# Shaping a minibinder for a Microbacterium cupin

Our target is a cupin domain-containing protein from Microbacterium: MTFEGAPGDAGAAARLGAEIRRIRRARSLTLVELGARTELSHAFLSQLERGIVQPSLPSLRRIALAMETSPIELIAASDGAPPSDCRFEVQRAGTGAVPASFSAGTARMLARAPARFHPMEVDVERSDPGDAFRHEEGEFLYVVAGEVAVELDGVEHRLAPGDSAYVGGGTPHRWWSRQAPARLVVVKEALGR

We start from this 63-residue, three-helix minibinder: MLKEIIKEFLKSGNYSKKEKKLLLHLIEIELAMYESPGAHTKEEKEMIEFLRQAYKEIRAMKD

This is the structural model for those sequences.
């Protein structure tokens, strides 16, 4: 598996298109009717719903208005965020938010609700350490499978399945796989806490 | 698309409190994934910087 450096635009386009289609169908609107409301062609809307094209922000605004929502709400819904008043979230294996590939690895959110922390499943496939990373938010990691090298404040630690680490805010850190891919659960403190 | 929405939000500021909260949440989720362990490209570092600065600015905005 090759890691990519940006959140997948194609993946995001597919999720947004699927959400627009879902809402359109829930409102019993045809593509022709949505086209009339938005002044967008049936062909463009069809391609958009299939993730083949991305709308401009003005087009997204027109679509959102026609469906009685906003661009921000559409994006949040397309990412699988539950309603903001939801008090719990159950996510089944393989059904969570679409994994995102970065040069560092692949990450999938294990909870998408606004919360005080953000749990993630991370696959670490690269063996080069890269530059150390630092931020004020603390984080916790737990090794599910494989071996990972974790450098904390310049000191390397070898972690195996079952091992964990707490990274206090401000601690320079980086990690990379030792051989075969490693899988971690990473819990990050929310920003501004 | 998120980057464009962030830029428009910073220019306009004419958004509801709910929209502000949702946008801050979307930025947090994006940052959590971008700041995965391992090496980062220059483009990824630039996106992280943009998102962190945007979060700070948006959070400081009144209503």
């Amino acid at each position: 598996m090759t890691f990519e450096g940006a959140p997948g635009d194609a993946g995001a386009a597919a999720r947004l298109g699927a959400e627009i289609r879902r809402i359109r169908r829930a409102r019993s609107l045809t593509l022709v009717e949505l086209g009339a409301r938005t002044e967008l062609s049936h062909a463009f809307l069809s391609q958009l719903e299939r993730g083949i094209v991305q709308p401009s922000l003005p087009s997204l605004r027109r679509i959102a208005l026609a469906m009685e929502t906003s661009p921000i709400e559409l994006i949040a819904a397309s990412d699988g965020a539950p309603p903001s008043d939801c008090r719990f979230e159950v996510q089944r294996a393989g059904t969570g938010a679409v994994p995102a590939s970065f040069s560092a690895g692949t990450a999938r959110m294990l909870a998408r609700a606004p919360a005080r922390f953000h749990p993630m499943e991370v696959d670490v496939e690269r063996s080069d350490p890269g530059d150390a990373f630092r931020h004020e938010e603390g984080e916790f990691l737990y090794v599910v499978a494989g071996e990972v090298a974790v450098e904390l404040d310049g000191v390397e630690h070898r972690l195996a399945p079952g091992d964990s680490a707490y990274v206090g805010g401000g601690t320079p850190h980086r990690w990379w796989s030792r051989q075969a891919p490693a899988r971690l659960v990473v819990v990050k403190e929310a920003l501004g806490r | 698309m998120l980057k464009e929405i962030i830029k428009e939000f910073l220019k306009s500021g004419n958004y509801s409190k709910k929209e502000k909260k949702l946008l801050l949440h979307l930025i947090e989720i994006e940052l959590a994934m971008y700041e995965s362990p391992g090496a980062h490209t220059k483009e990824e570092k630039e996106m992280i910087e943009f998102l962190r600065q945007a979060y700070k600015e948006i959070r400081a905005m009144k209503d």

Let's walk across the site. At one end, the binder's first helix and the start of its second rest on target helices carrying L57 and I72. The second helix continues over the target's strands, meeting F102, M109, H118 and K188. The following loop and third helix reach the target's S103, F133 and L191.

Every structure here, and every verdict on binding, is computed rather than measured. Mutations are always in the binder, and each mutant is built on the best design so far, the template.

## 1. E4R/T41E/E44K

Consider E4R/T41E/E44K, which is predicted to leave binding about where it is. In helix 3, K44 gives up the glutamate's hydrogen bonds to target S103 and leans on target F133. Loop residue E41 comes near the like-charged target D131, while position 4 still only grazes target L57. These changes may be minor, or they may cancel. We keep the starting template.

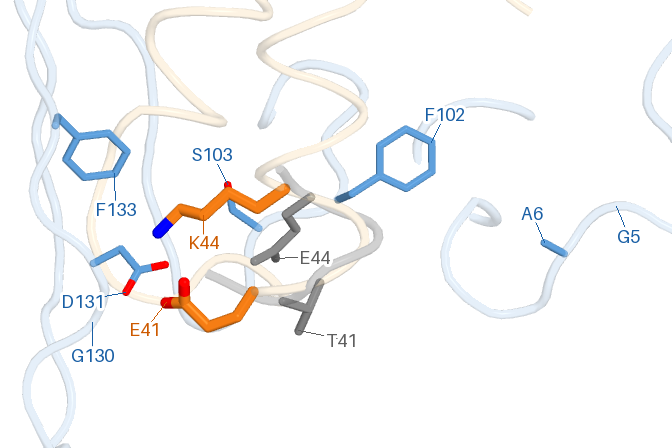
E44K and T41E near target S103, D131 and F133, with old side chains gray, new ones orange and target residues blue. These views use one predicted model apiece and draw its polar contacts as dashes; only those that persist from model to model count as bonds in the text.

## 2. M33D/S36Y

With M33D/S36Y, the modelled complex forms less readily. M33, in helix 2, lies against the target's F102, A107 and M109, and aspartate leaves that patch for target P99. Tyrosine at 36, like the serine, makes only glancing contact. The likely cost is putting a short, charged side chain where a hydrophobic one fits, though the mutations aren't tested separately.

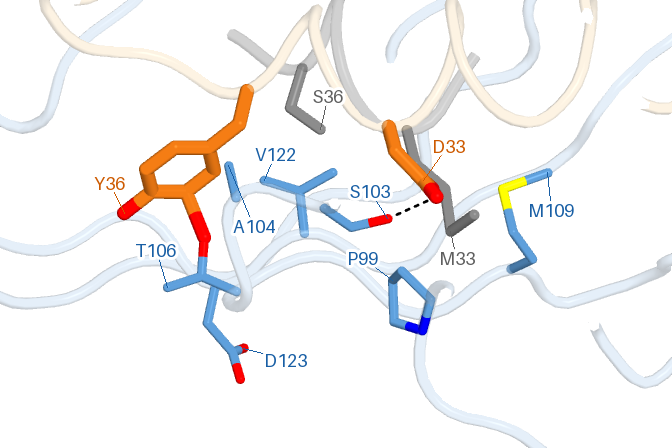
M33D and S36Y with target P99, A104, T106 and M109.

## 3. L26V/E35R

The model suggests that L26V/E35R lowers affinity. Both positions are in helix 2, where valine preserves the contact with target A76. R35 stays on target F133, adds target H135 and forms a salt bridge with target E137, while the binder's R52 loses its own bridge to that glutamate. The arginines may be competing for one partner.

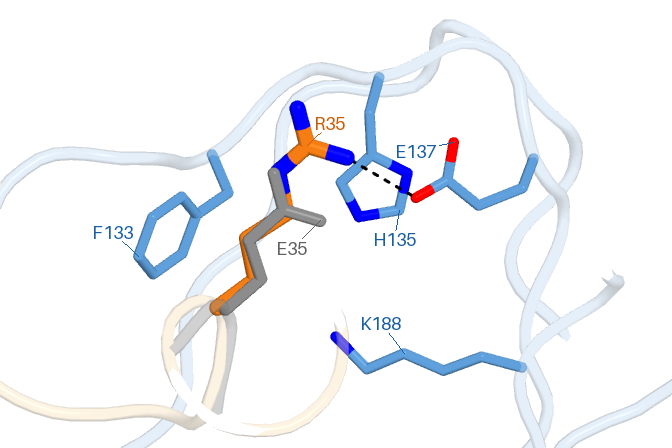
E35R with target F133, H135, E137 and K188.

## 4. I29L/E44D

Adding I29L/E44D should make little difference to predicted binding. In helix 2, leucine keeps target H118 and trades target M109 for R112. The shorter D44 still hydrogen-bonds to target S103, though no longer to its backbone. These conservative swaps appear tolerated, and the template stands.

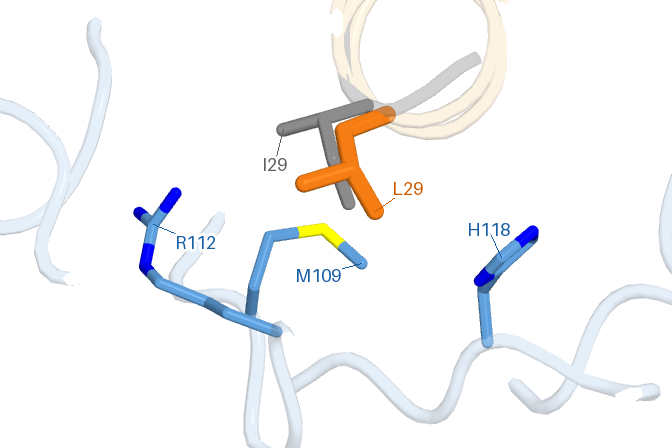
I29L with target M109, R112 and H118.

## 5. H25N/Y55F

The H25N/Y55F mutant is expected to bind more strongly than the template. In helix 2, N25 does what histidine does, hydrogen-bonding to the backbone of target R112 and resting on target P114. In helix 3, F55 stays against target L191 but has no hydroxyl to bond to its backbone.

Those contacts alone don't explain the gain. It may come from a subtle reseating: binder A32 now meets target M120, and binder E35 forms a salt bridge with target K188, although hydrogen bonds to target H118 and K188 go. We carry both mutations forward.

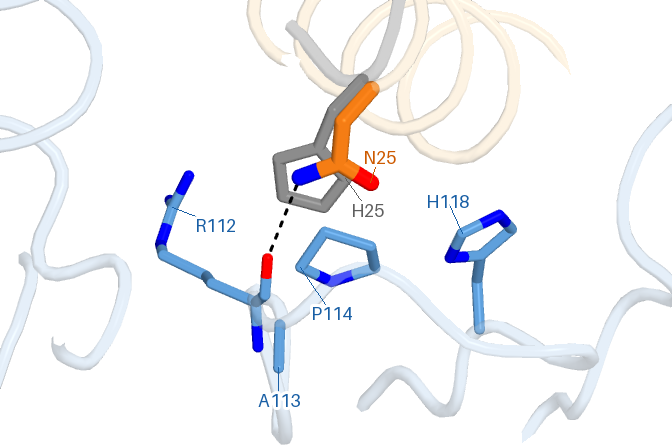
H25N with target R112, A113, P114 and H118.

## 6. L31D/Y34E

L31D/Y34E is likely a major setback for predicted binding. In the template, these helix 2 residues cover the target's L191 and F102, respectively. The mutant cannot be placed reliably, so we have no new contacts to read. Plausibly, carboxylates pay too much to shed their water against such hydrophobic partners.

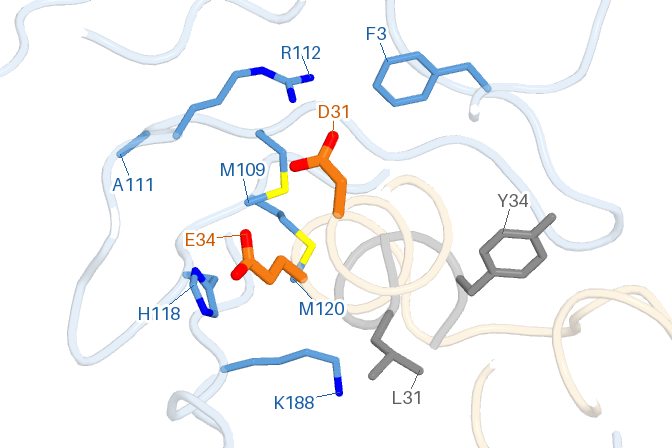
L31D and Y34E, laid onto the template's pose, with target M109, H118, M120 and K188.

## 7. E30T/A32E

Consider E30T/A32E, which tends to worsen binding in the model. Position 30 in helix 2, previously without a steady partner, picks up target F3. E32 extends beyond target M120 to M109 and K188, but binder M33 loses target A107. A charged group probably sits poorly between methionines, even with a lysine nearby.

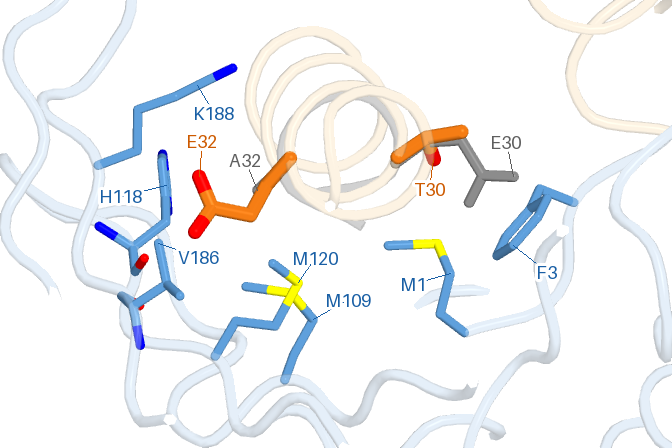
A32E and E30T with target F3, M109, M120 and K188.

## 8. E28K/E30D

After E28K/E30D, the complex is predicted to form less readily. E28, in helix 2, touches the target's H118, A190 and L191 and hydrogen-bonds to the L191 backbone. Lysine retains only the packing against L191, and binder E35 loses its salt bridge. Since position 30 has no steady partner either way, the charge reversal is the likelier cause.

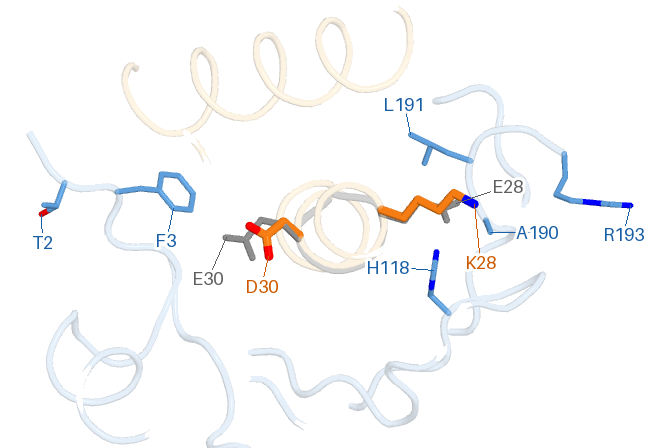
E28K and E30D with target H118, A190 and L191.

## 9. E4F/A32W

The model suggests that E4F/A32W leaves affinity far lower. Position 4, in helix 1, still just brushes target L57. Tryptophan at 32 reaches the target's H118, V186 and K188 as well as M120, but binder E28 stops packing against target L191, and binder M33 leaves target A107. The big ring may be wedging its neighbours off the surface.

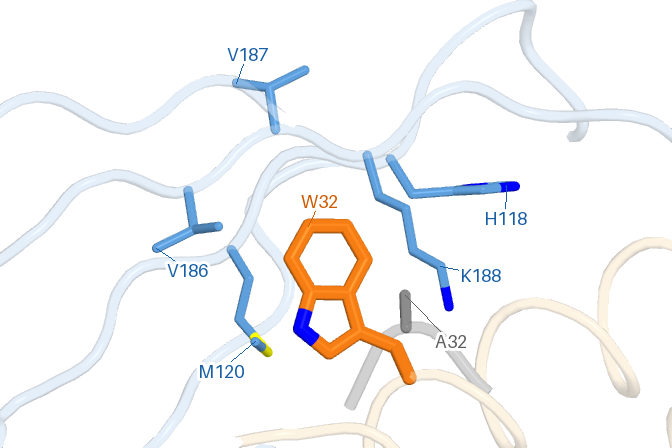
A32W with target H118, M120, V186 and K188.

## 10. I5L/I29L/R52Q

Adding I5L/I29L/R52Q is expected to weaken binding. In helix 1, L5 keeps target L57 but swaps target I72 for I75. L29 adds target H118, while Q52, in helix 3, loses the arginine's contact with target H135 and salt bridge to target E137. With I29L tolerated earlier, suspicion falls on the other mutations, but we can't separate them.

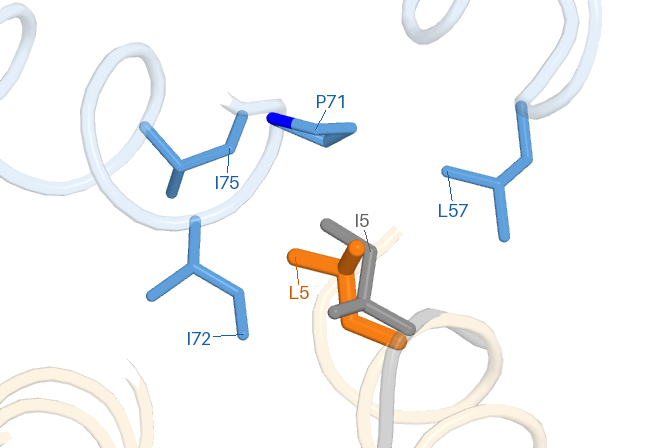
I5L with target L57, P71, I72 and I75.

## 11. I5L/L23Y/E44D

The I5L/L23Y/E44D mutant will presumably bind more weakly, going by the model. Again L5 leaves target I72, this time for target P71. In helix 2, Y23 settles against that isoleucine, which L23 only skims, and D44 loses the hydrogen bonds to target S103. The recurring shift hints that isoleucine's branching suits position 5 better than leucine's.

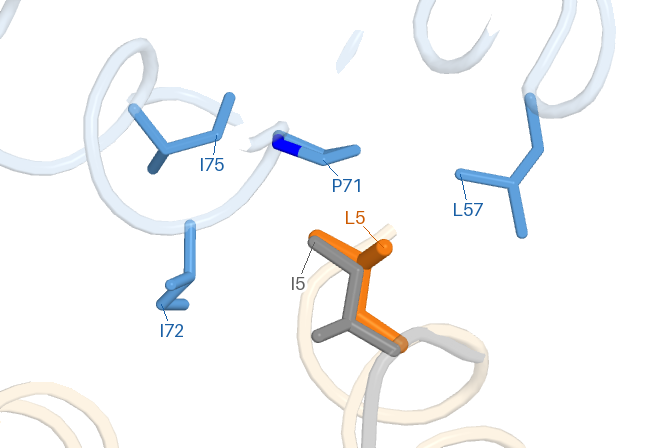
I5L among the target's L57, P71, I72 and I75.

## 12. I29Q/Y34I/R52L

I29Q/Y34I/R52L is a predicted improvement. Glutamine keeps the isoleucine's contacts with target M109 and R112, adds target H118, and hydrogen-bonds to the target backbone at A111 and R112. An amide can satisfy backbone groups as a hydrocarbon cannot, which is an attractive explanation, though not one tested alone.

I34 still covers target F102. L52 gives up the salt bridge to target E137, so that bridge appears dispensable here. All three mutations enter the template.

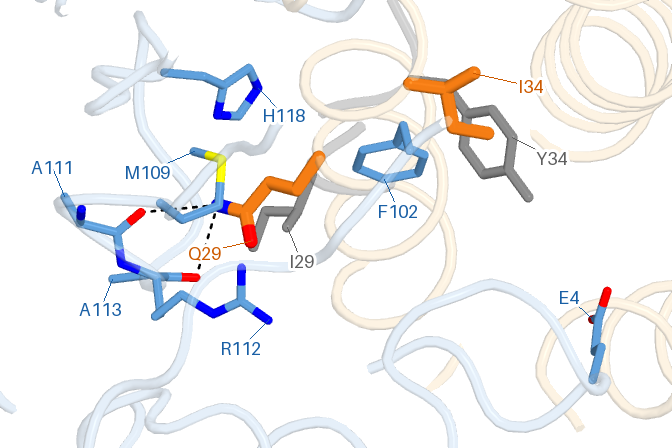
I29Q and Y34I with target F102, M109, A111, R112 and H118.

## 13. E8Y/F55R

Now take E8Y/F55R, which is computed to worsen binding. In helix 1, Y8 touches the target's L57 and R61 but cannot replace the glutamate's salt bridge to R61. R55 leaves target L191 to pair with target E137, and binder M1 and I5 both lose target L57. The new charge pairing apparently doesn't repay these losses.

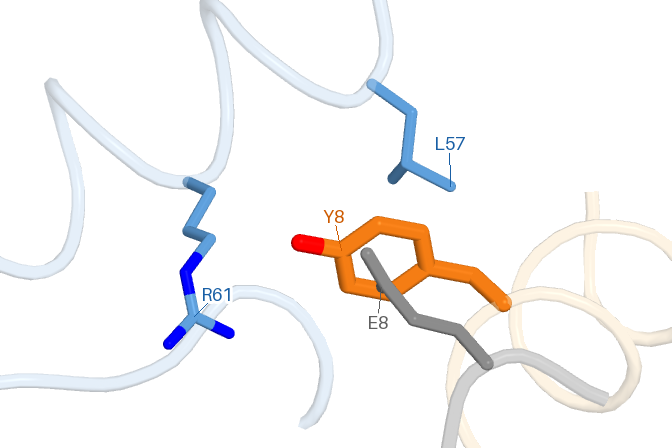
E8Y with target L57 and R61.

## 14. E30D/E44Q/F55L

With E30D/E44Q/F55L, the modelled complex forms far less readily. D30 has no steady partner, Q44 loses the hydrogen bonds to target S103, and L55 no longer holds target L191. Binder Q29 also loses its bond to the backbone of target R112. Because mutant 1 sheds the S103 bonds without evident harm, the missing ring at 55 is the stronger suspect.

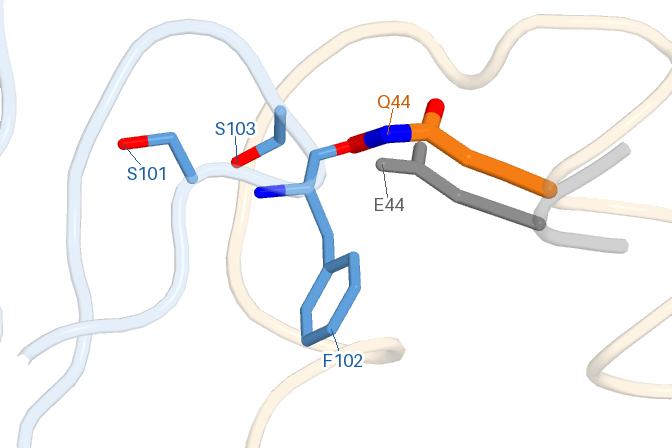
E44Q with target S101, F102 and S103.

## 15. L2I/L23Y/A32G

The model puts the affinity of L2I/L23Y/A32G below the template's. I2 hardly engages the target, and Y23 keeps the leucine's contact with target I72. Glycine at 32 largely loses target M120 and may also loosen the helix. Farther away, binder M1 and I5 lose packing against the target's helices, so the cost could be shared.

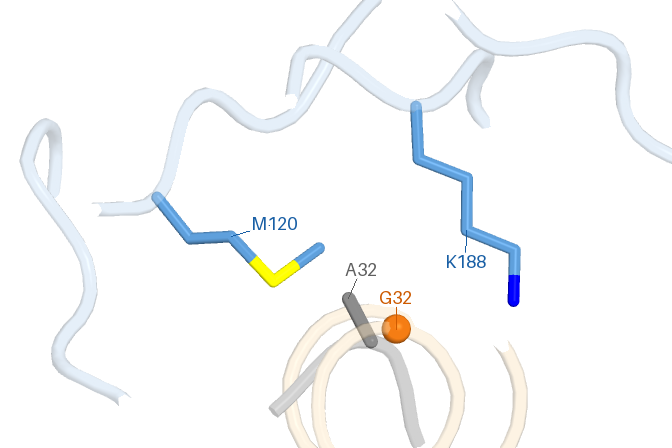
A32G with target M120 and K188.

## 16. K18S/E35D/S36Q

Adding K18S/E35D/S36Q should make predicted binding weaker. At opposite ends of helix 2, the shorter S18 and D35 lose salt bridges to target E73 and K188, respectively. S36 nestles against target M120 and V122, with a backbone hydrogen bond to target W175, whereas glutamine only skims them. Reach and fit both seem to matter.

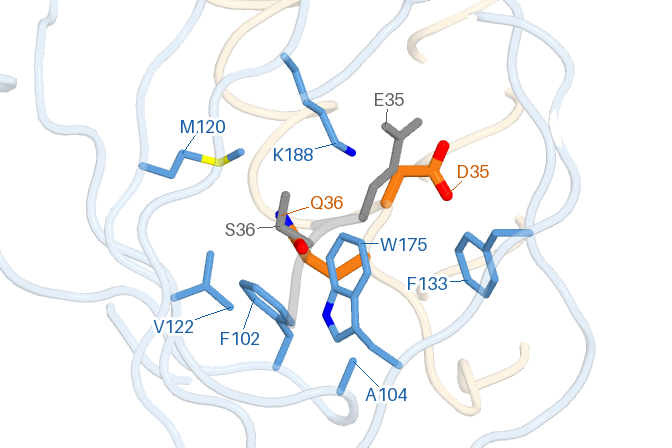
S36Q and E35D with target M120, V122, F133, W175 and K188.

## 17. N25H/T41S/F55Y

The N25H/T41S/F55Y mutant is expected to bind far more weakly than the template. H25 keeps target R112 and P114 and adds A113, Y55 stays on target L191, and position 41 remains peripheral. Elsewhere, binder K18, K21 and E28 lose some packing, but the contacts hardly explain so large a drop. This mutant undoes mutant 5, again supporting N25 and F55 as a pair without telling us which matters more.

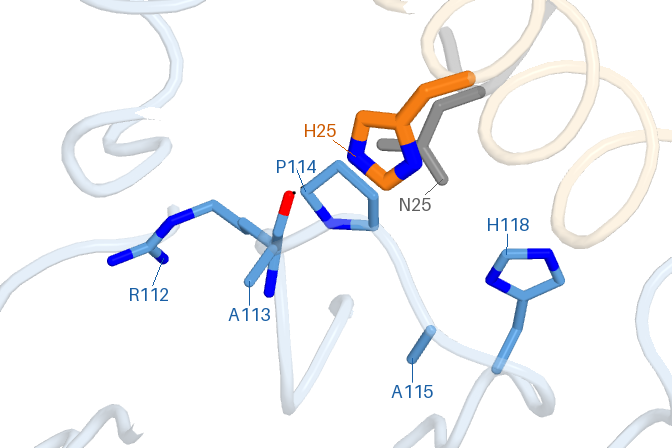
N25H with target R112, A113, P114 and H118.

## What the target asks of a binder

The best design is mutant 12, which carries H25N/I29Q/Y34I/R52L/Y55F and is predicted to bind far better than the start: MLKEIIKEFLKSGNYSKKEKKLLLNLIEQELAMIESPGAHTKEEKEMIEFLLQAFKEIRAMKD

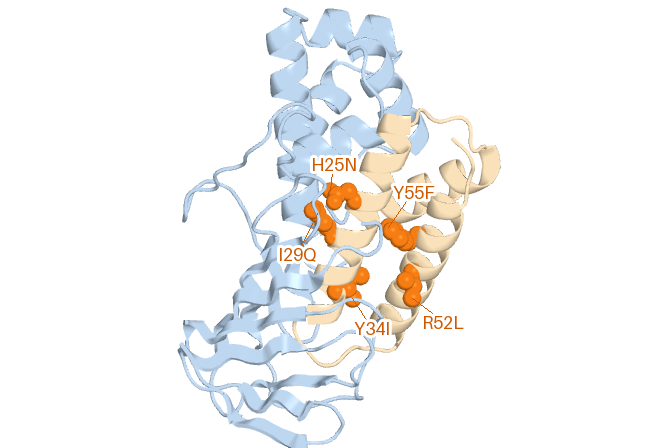
The final complex, with the target pale blue, the binder pale orange and side chains that differ from the start as orange spheres.

Since the mutations come in groups, preferences at single positions are inferences. The predictions favor an interface carried by binder helix 2, with the amides N25 and Q29 bonding to the target backbone around R112. They favor hydrophobic residues at binder positions 31, 33 and 34, alanine at 32 against target M120, and a small serine at 36. Binder E28 bonds to the backbone of target L191, while F55 covers that leucine with an aromatic ring.

Around this core, the predictions favor keeping binder I5 against target L57 and I72, and binder E8, K18 and E35 paired with target R61, E73 and K188. Position 44 tolerates some change, and 52 needs no charge. They argue against acids on the hydrophobic face, charge reversal at 28 or 35, bulk at 32 or 36, glycine at 32, and giving up phenylalanine at 55.